# A Helical Minibinder at a Tyrosine-Proline Surface

The most distinctive residue of this site is an exposed tyrosine on a helix of the target, a broad aromatic face that several binder side chains share. The target is a cyclic nucleotide-binding domain-containing protein, and the sequence used here may be only one domain of it. Domains of this family are best known for sensing small messengers such as cyclic AMP. The binder is a minibinder of 90 residues, built from helices.

Target sequence: MLEPLITHIQKFVPLTLDEQGVLQQYFDYKEIDKKHYLLNEGDTCKAQYFVIEGCLRMYFIKENGVEQIVQFGIDNWWLSDYSSLTLHTPSQFYIQAVQQSKILVLTQDKQEELLDKLPQIERYFRKVYQRAYAAAQMRITFFTDLSGEEKYHHFASRFPDFVQRVPQYMLASYLGFTPEFLSKVRGKKH

Starting design: GKEEIIEKLAKLLKYAIEYFPKSAKKIEKLYKEAKKSIGDLKKYIKAVKKMASLMHQNMQRQNLDEDIKEEISDIVFDVFDLLDEIKEEN

Modelled complex:
Amino acid sequence: MLEPLITHIQKFVPLTLDEQGVLQQYFDYKEIDKKHYLLNEGDTCKAQYFVIEGCLRMYFIKENGVEQIVQFGIDNWWLSDYSSLTLHTPSQFYIQAVQQSKILVLTQDKQEELLDKLPQIERYFRKVYQRAYAAAQMRITFFTDLSGEEKYHHFASRFPDFVQRVPQYMLASYLGFTPEFLSKVRGKKH
Amino acid sequence: GKEEIIEKLAKLLKYAIEYFPKSAKKIEKLYKEAKKSIGDLKKYIKAVKKMASLMHQNMQRQNLDEDIKEEISDIVFDVFDLLDEIKEEN
Repeated sequence: MLEPLITHIQKFVPLTLDEQGVLQQYFDYKEIDKKHYLLNEGDTCKAQYFVIEGCLRMYFIKENGVEQIVQFGIDNWWLSDYSSLTLHTPSQFYIQAVQQSKILVLTQDKQEELLDKLPQIERYFRKVYQRAYAAAQMRITFFTDLSGEEKYHHFASRFPDFVQRVPQYMLASYLGFTPEFLSKVRGKKH
Repeated sequence: GKEEIIEKLAKLLKYAIEYFPKSAKKIEKLYKEAKKSIGDLKKYIKAVKKMASLMHQNMQRQNLDEDIKEEISDIVFDVFDLLDEIKEEN
């Protein structure tokens, strides 16, 4: 159950077999169905989620009632509302499974215990969060400077399986496209 | 072609009657306008785009089951794909 996470951690920090065994105690494995909610707006977020296989989305509802996707989580990604998690404040987001998904749940309490037990996991999270933050900065840059077509091709080239797995209306929301425009740019593949 | 698009629009209209009652009359008017305009490519495309776009807008603003949103969205995207084929033929 934890093998995908152990493999991912070991890209950044070494773990002995005993330390891999210790990790087992801190994570809850879950298989969740399409549409299942992990976080509802107004709740305080108390966990972060590692996606073994599947797709999660994080979104909020705009004043006009329209869903706006701010982030997805696919294989080997971490996803949470880190502001709510860190500040202990009500979240303004939903986290929902886009498809059937296999995830690992790390609650904040278990994370603190884990980091006391295996301090090298702090280095893992630092490296993971730094990479995620750099990617978020790059997305902001690309979305402000790139044309819609350039944004789509940049995203699709990096995440081709993801583009094929998500419902088209969610991808349009994430990229800020109309359905007409997304249809046009997707028709240019091959 | 044009007839395939009309079939897709008819499916969208059924969703509009069931799920978008406040907009159904306007959506039906656009459907009838698209059918009436088959012989005028410019008017046809305009009506089809307006109807498909309005369907998408209503879907986004409603708290619908995700599977229903996906069904509507797939039809909307099919319509735009088919419109591109018609533009290439003309």

Everything in this section is computed, the structures and the outcomes alike: a model judges each interface, nothing has been measured, and whether any design really binds is unknown.

The tyrosine is the target's Tyr169. In the starting design it is touched by Met59 on the binder's helix 3 and by Glu66, Lys69 and Ser73 on helix 4, with Glu66 also hydrogen-bonded to it. Further along the target lies Pro179, which meets the binder's His56, Val76, Phe77 and Phe80. Phe77 also reaches the target's Gln168, Leu182 and Ser183, and Phe80 reaches Glu180.

Charge frames this greasy centre. On the target, Lys34, Lys35 and Arg57 are positive, and the binder faces them with Asp65, Glu66, Asp67 and Glu70. Glu67 and Glu180 are negative, and the binder's Lys69 and Lys49 pair with them. Glu66 is a mixed case, since it bridges to Arg57 but also sits near Glu67, which carries the same charge. In each trial below, a candidate is compared with the best design so far, which at first is the starting design.

## 1. I86V

The first swap, I86V, trims a side chain near the end of the binder's helix 4. The candidate is predicted to bind about as well as the starting design, which is kept. Neither Ile86 nor Val86 has a steady contact with the target. Both are greasy and similar in size, so a small change away from the interface probably has little to act on.

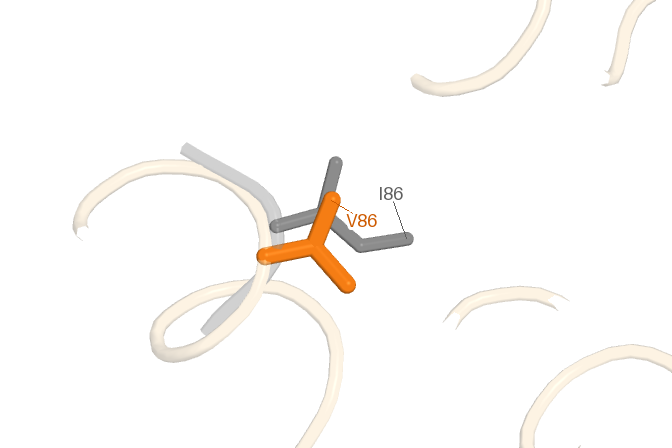
Close-up of I86V, with the old side chain in gray and the new one in orange; target residues would be blue, but none is close enough to be drawn. Here and below, any dashes link polar atoms that lie close in one sampled model; the text counts only contacts that most of the models share.

## 2. E66L/D74K

Two swaps on helix 4 come together here: E66L, at the edge of the tyrosine, and D74K, two turns further along. Predicted binding is about unchanged, and the starting design stays in place. Glu66 gives up its salt bridge with the target's Arg57 and its hydrogen bond to Tyr169, along with its awkward closeness to Glu67. Leu66 packs instead on Lys34, Lys35, Val98 and Met170. Position 74 has at most a grazing contact with Gln168, lost with the lysine. A plausible reading is that greasy packing makes up for the lost polar contacts, though the pair cannot be separated.

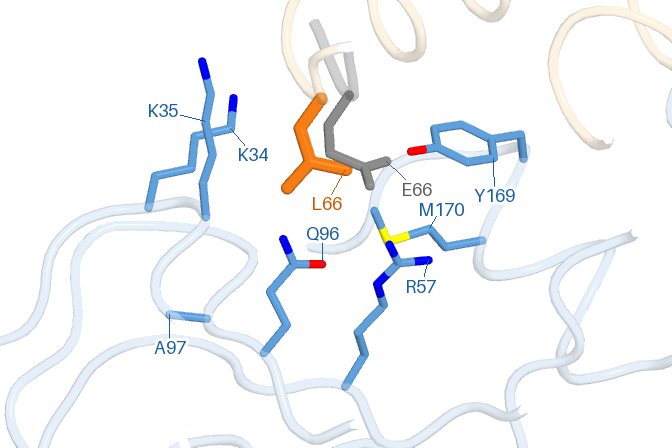
Close-up of E66L, with the target's Lys34, Lys35, Arg57, Gln96, Ala97, Tyr169 and Met170.

## 3. F80G

F80G strips the side chain from a helix 4 residue that faces the target's Pro179 and Glu180. This candidate is predicted to bind worse than the starting design, which carries on. Phe80 covers both target residues with its ring. The model gives no reliable placement for the variant, so its new contacts cannot be read, but glycine has no side chain with which to replace that packing.

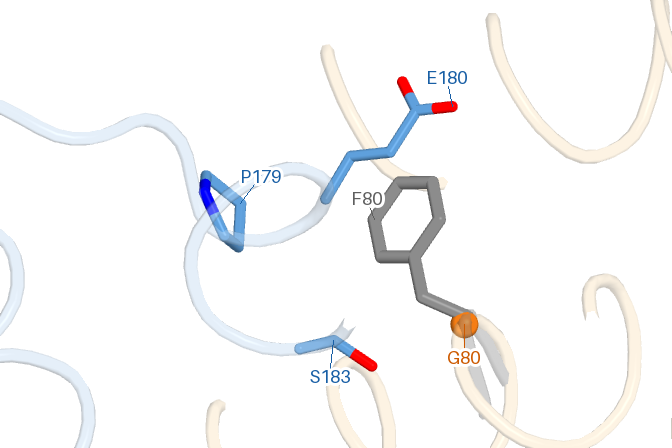
Close-up of F80G, the variant laid onto the earlier design's pose, with the target's Pro179, Glu180 and Ser183.

## 4. E70W

At position 70 of helix 4, E70W exchanges an acid for a large aromatic. The swap is expected to hurt, and the starting design remains the reference. Glu70 forms a salt bridge with the target's Lys34 and rests against Pro167. Trp70 cannot be placed with confidence. It carries no negative charge to offer the lysine, which may be the main loss.

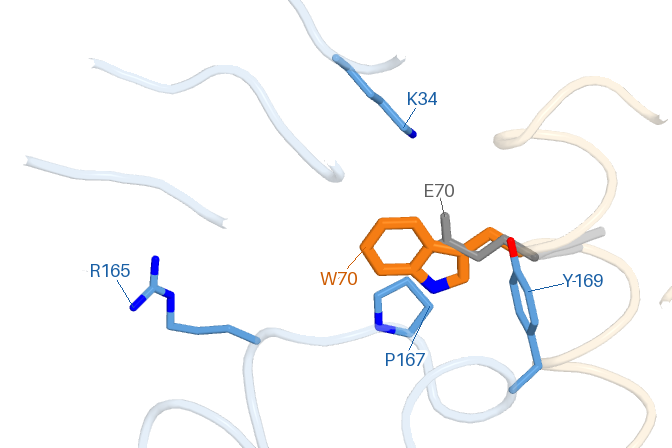
Close-up of E70W, with the target's Lys34, Arg165, Pro167 and Tyr169.

## 5. F80L

F80L returns to the residue over Pro179 and Glu180, this time keeping a greasy side chain but removing the ring. It is predicted to weaken binding, so the starting design is retained. The pose is again too uncertain to show what Leu80 touches. Taken with F80G, the result suggests that greasiness alone is not enough at this position and that the size or aromatic character of phenylalanine matters.

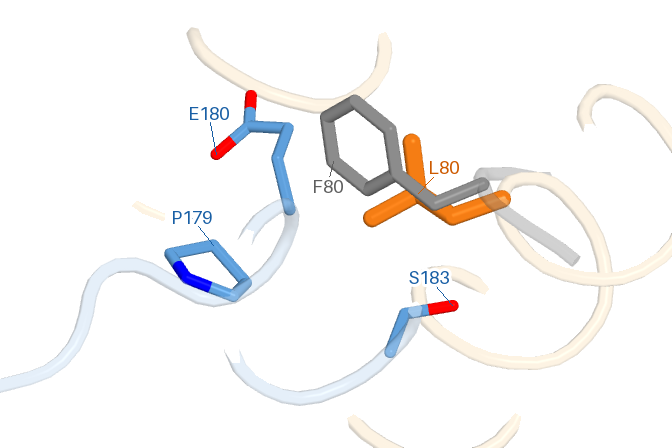
Close-up of F80L, with the target's Pro179, Glu180 and Ser183.

## 6. H56I/F77R

This candidate joins H56I on helix 3 to F77R on helix 4. Together the swaps are predicted to make binding worse, and the starting design is still the one to beat. His56 rests on the target's Pro179, while Phe77 spans Gln168, Pro179, Leu182 and Ser183. No trustworthy pose shows where the new side chains go. Putting a charged arginine where a phenylalanine packed on proline and leucine is a likely cost, but the share owed to each swap is unknown.

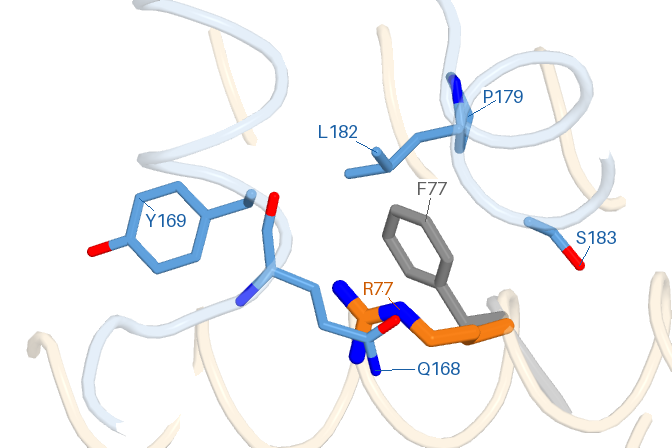
Close-up of F77R, the variant laid onto the earlier design's pose, with the target's Gln168, Tyr169, Pro179, Leu182 and Ser183.

## 7. S73R

S73R replaces one of the smallest side chains on helix 4 with one of the longest. The candidate is predicted to bind worse, leaving the starting design in place. Ser73 lies against the target's Tyr169. Arg73 has no dependable position in the model, so its contacts stay unknown. The arginine is much bulkier than serine, and there may be too little room for it beside the tyrosine.

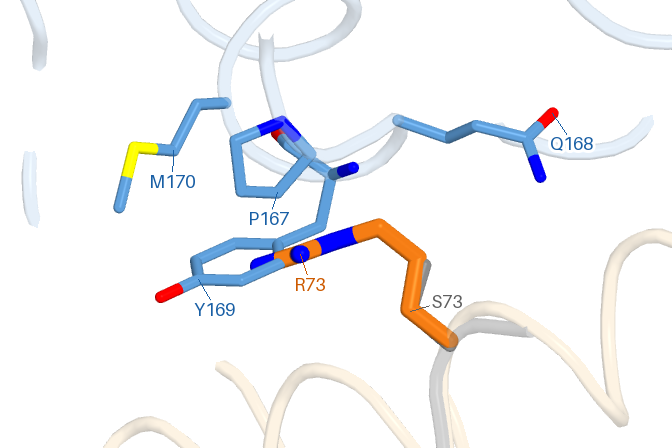
Close-up of S73R, the variant laid onto the earlier design's pose, with the target's Pro167, Gln168, Tyr169 and Met170.

## 8. H56Y

H56Y puts a larger aromatic on helix 3, where His56 touches only Pro179. This swap is predicted to strengthen binding, and the candidate becomes the best design so far. Tyr56 keeps the contact with Pro179 and adds one with the target's Tyr169. Its larger ring probably lets it cover both residues.

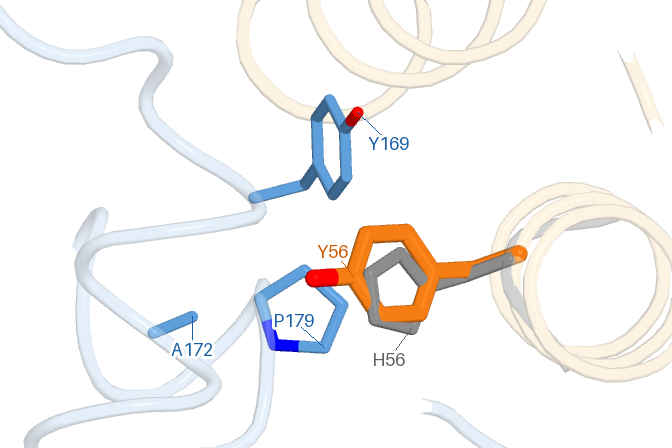
Close-up of H56Y, with the target's Tyr169, Ala172 and Pro179.

## 9. Y56F

Y56F removes a single hydroxyl group from the new tyrosine and leaves the ring. It is expected to hurt, so Tyr56 is kept. The contacts do not explain why: Phe56 still packs on the target's Tyr169 and Pro179, and the binder's Phe77 even picks up contact with Ser183. By elimination, the hydroxyl seems to be worth something here, though no partner for it is seen.

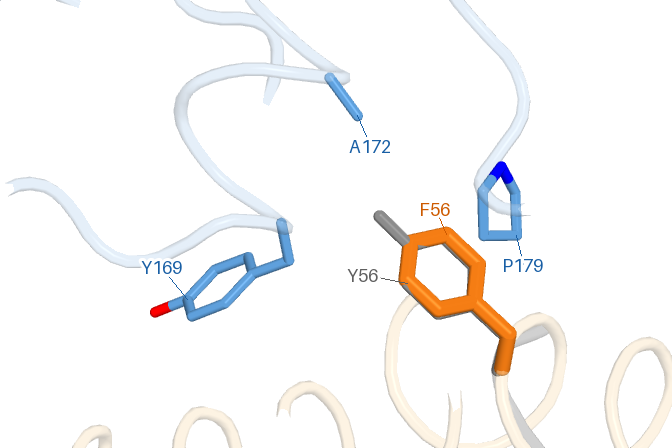
Close-up of Y56F, with the target's Tyr169, Ala172 and Pro179.

## 10. Y56R

Y56R places a long, charged side chain at the same helix 3 position. The candidate is predicted to bind far worse, and the best design so far still carries Tyr56. The aromatic packing on Tyr169 and Pro179 has no confirmed replacement, since the model does not settle on a pose. Arginine has no aromatic ring and brings a charge to a largely greasy spot, which fits the size of the drop.

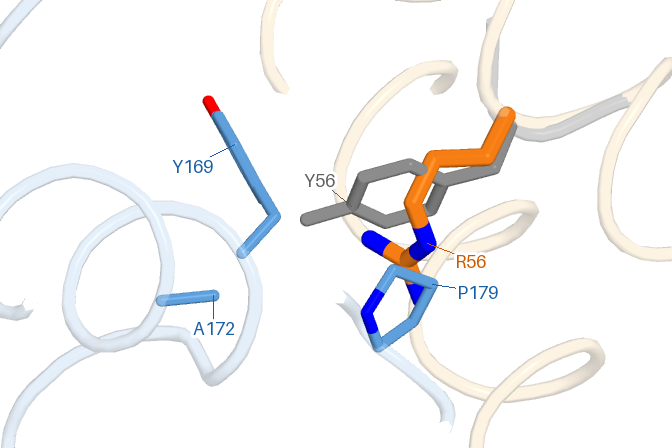
Close-up of Y56R, the variant laid onto the earlier design's pose, with the target's Tyr169, Ala172 and Pro179.

## 11. D67E

D67E keeps the negative charge at position 67 of helix 4 but lengthens the side chain. Binding is predicted to be worse, and Asp67 stays. The aspartate bridges both Lys34 and Lys35 of the target, whereas Glu67 bridges only Lys35. Elsewhere the binder's Asp81 gains a contact with Lys188, which evidently does not compensate. The shorter acid may simply be the better fit between two lysines.

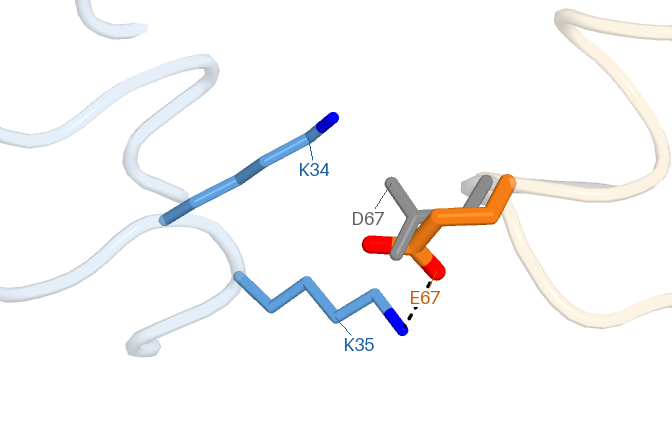
Close-up of D67E, with the target's Lys34 and Lys35.

## 12. D84F

D84F trades an acid for a large aromatic towards the end of helix 4. The candidate is predicted to bind better and is carried forward, now holding both Tyr56 and Phe84. Asp84 merely grazes the target's Ser183 and Lys184. Phe84 packs on both and on Glu180 as well, so the likely benefit is added contact surface at what had been a thin edge.

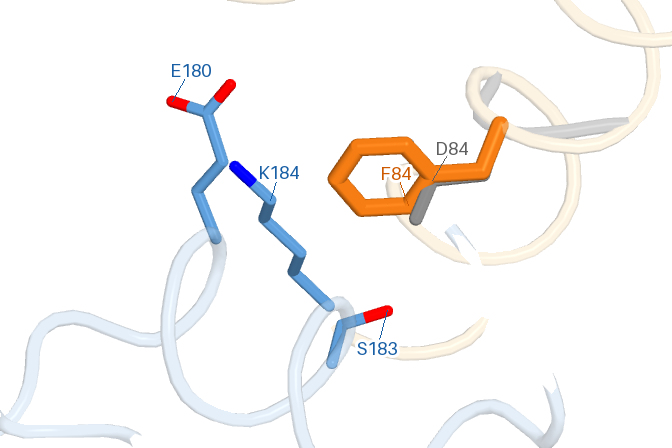
Close-up of D84F, with the target's Glu180, Ser183 and Lys184.

## 13. K2R/E89N

K2R, on helix 1, is joined here by E89N, near the binder's last residue. The pair is predicted to make no real difference, and the best design so far is unchanged. None of the four side chains, old or new, has a steady contact with the target, which probably accounts for the flat result.

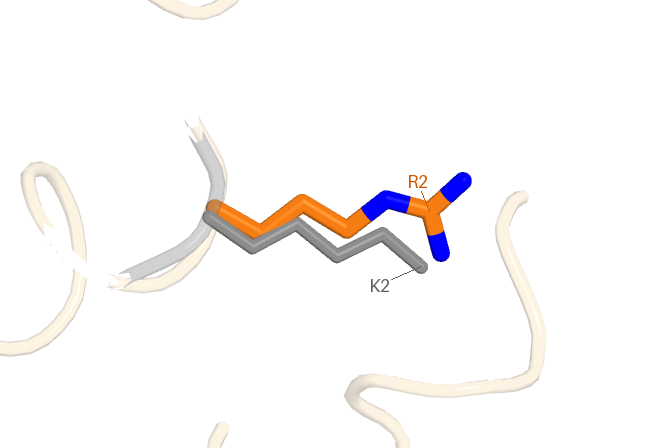
Close-up of K2R; no target residue is close enough to be drawn.

## 14. S53N/D78Q

Two polar swaps arrive together: S53N on helix 3 and D78Q on helix 4. The candidate is predicted to bind better, and both swaps are carried forward. Their own contacts explain little, as Asn53 only brushes the target's Pro179 and Gln78 has no steady contact. The visible gains lie with neighbours. The binder's Phe77 now packs on Arg186, and Asp81 forms a salt bridge with that same arginine. These new contacts may underlie the improvement, but which swap brings them about is not resolved.

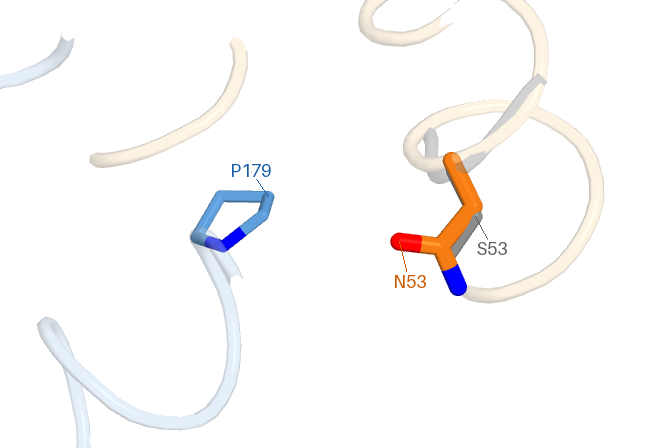
Close-up of S53N, with the target's Pro179.

## 15. F77Y

F77Y adds a hydroxyl group to the phenylalanine at the centre of helix 4's contact surface. It is predicted to weaken binding, so Phe77 remains. Tyr77 still packs on the target's Gln168, Pro179 and Leu182 but loses Arg186, and the binder's Asp81 loses its salt bridge with that arginine too. The extra polar group probably suits this greasy pocket poorly and disturbs the contacts around Arg186.

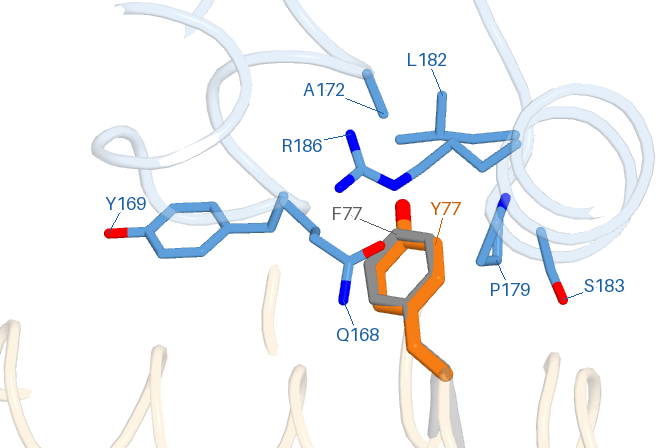
Close-up of F77Y, with the target's Gln168, Tyr169, Ala172, Pro179, Leu182, Ser183 and Arg186.

## 16. F84K

F84K replaces the aromatic at position 84 with a positive, flexible side chain. This candidate is predicted to bind worse, and Phe84 is retained. The phenylalanine's packing on Glu180, Ser183 and Lys184 gives way to glancing contacts with Lys184, Gly187 and Lys188. A lysine set near two target lysines probably meets repulsion as well as losing the packing.

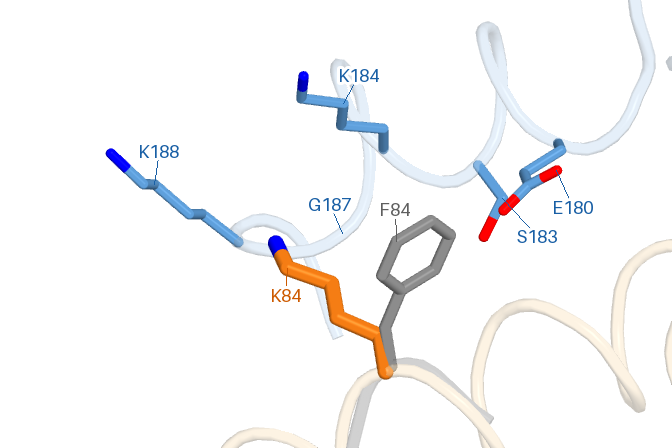
Close-up of F84K, with the target's Glu180, Ser183, Lys184, Gly187 and Lys188.

## 17. E89N

E89N appears again, now without a partner. Predicted binding is about the same, and the best design so far stands. Neither Glu89 nor Asn89 steadily touches the target, so the swap's small effect is unsurprising.

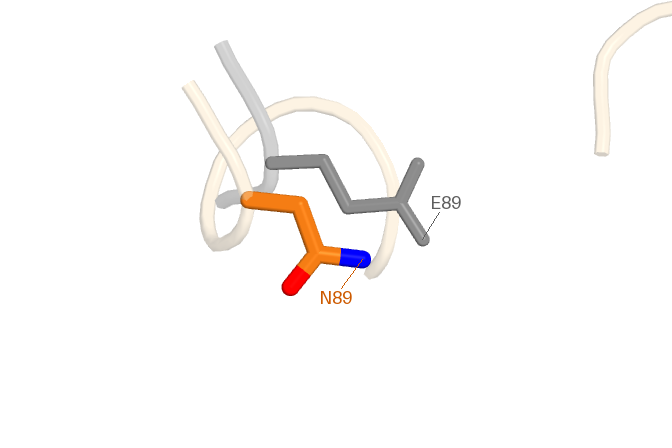
Close-up of E89N; no target residue is close enough to be drawn.

## 18. V76E/K87H

The last candidate combines V76E, in the middle of helix 4, with K87H near its end. It is predicted to bind far worse, and the best design so far is not replaced. Val76 packs on the target's Pro179, but Glu76 has no steady contact. Lys87 only skims Glu180, and His87 loses even that. Phe77 also lets go of Arg186. A charged side chain in place of a greasy one against proline is the likelier cause, although the two swaps were not tested apart.

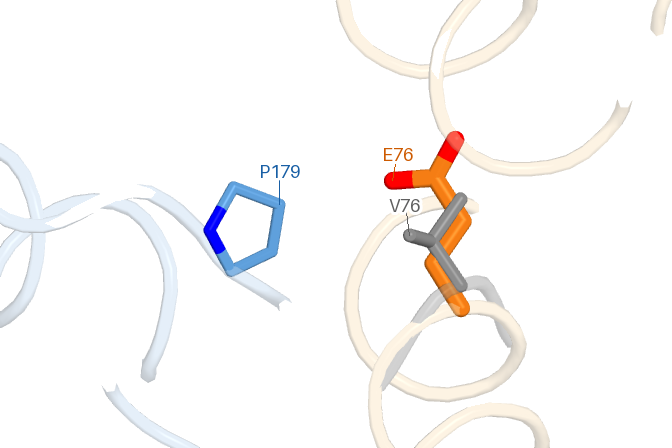
Close-up of V76E, with the target's Pro179.

## The best design overall

The overall best is the candidate from trial 14, which carries H56Y, D84F, S53N and D78Q. It is predicted to bind far better than the starting design, with a confidently modelled interface.

Final design: GKEEIIEKLAKLLKYAIEYFPKSAKKIEKLYKEAKKSIGDLKKYIKAVKKMANLMYQNMQRQNLDEDIKEEISDIVFQVFDLLFEIKEEN

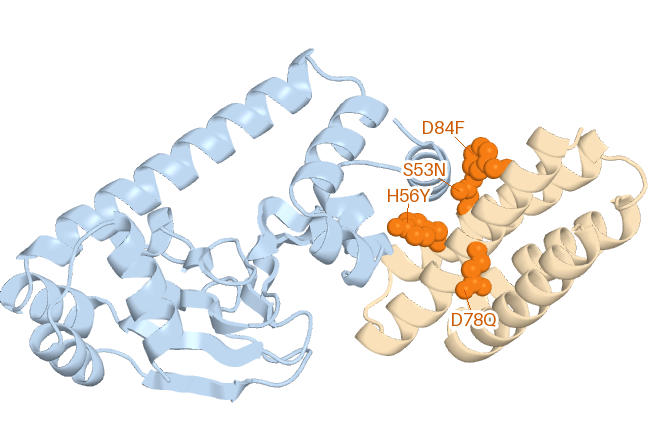
The whole final complex, with the target in pale blue, the binder in pale orange, and the side chains that differ from the start as orange spheres.

## What this target wants from a binder

The predictions favor a greasy, largely aromatic surface over Tyr169 and Pro179. On helix 3, position 56 does best with tyrosine: histidine and phenylalanine are both predicted to be weaker, and arginine far weaker. On helix 4, phenylalanine is favored at 80 over leucine or glycine, at 77 over tyrosine, and at 84 over aspartate or lysine. Valine at 76 seems worth keeping, though the evidence against glutamate there comes from a paired swap. Position 73 favors a small side chain such as serine over a bulky arginine beside Tyr169.

Around that centre, charges should oppose those of the target. Aspartate at 67 is favored over glutamate for facing Lys34 and Lys35, and glutamate at 70 over tryptophan for facing Lys34. Position 66 looks more tolerant, since leucine held its own there, albeit alongside a second change. Lys49 and Lys69 pair sensibly with Glu180 and Glu67, but neither was varied.

What to avoid, then, is a long positive side chain at 56, 73 or 84, and the loss of the aromatic ring at 80. Conservative changes far from the target, as at 86 and 89, are predicted to matter little. The benefit of S53N with D78Q is a reminder that a swap may act through its neighbours, here perhaps through Phe77 and Asp81 at Arg186, and that the credit stays shared until each is tested alone.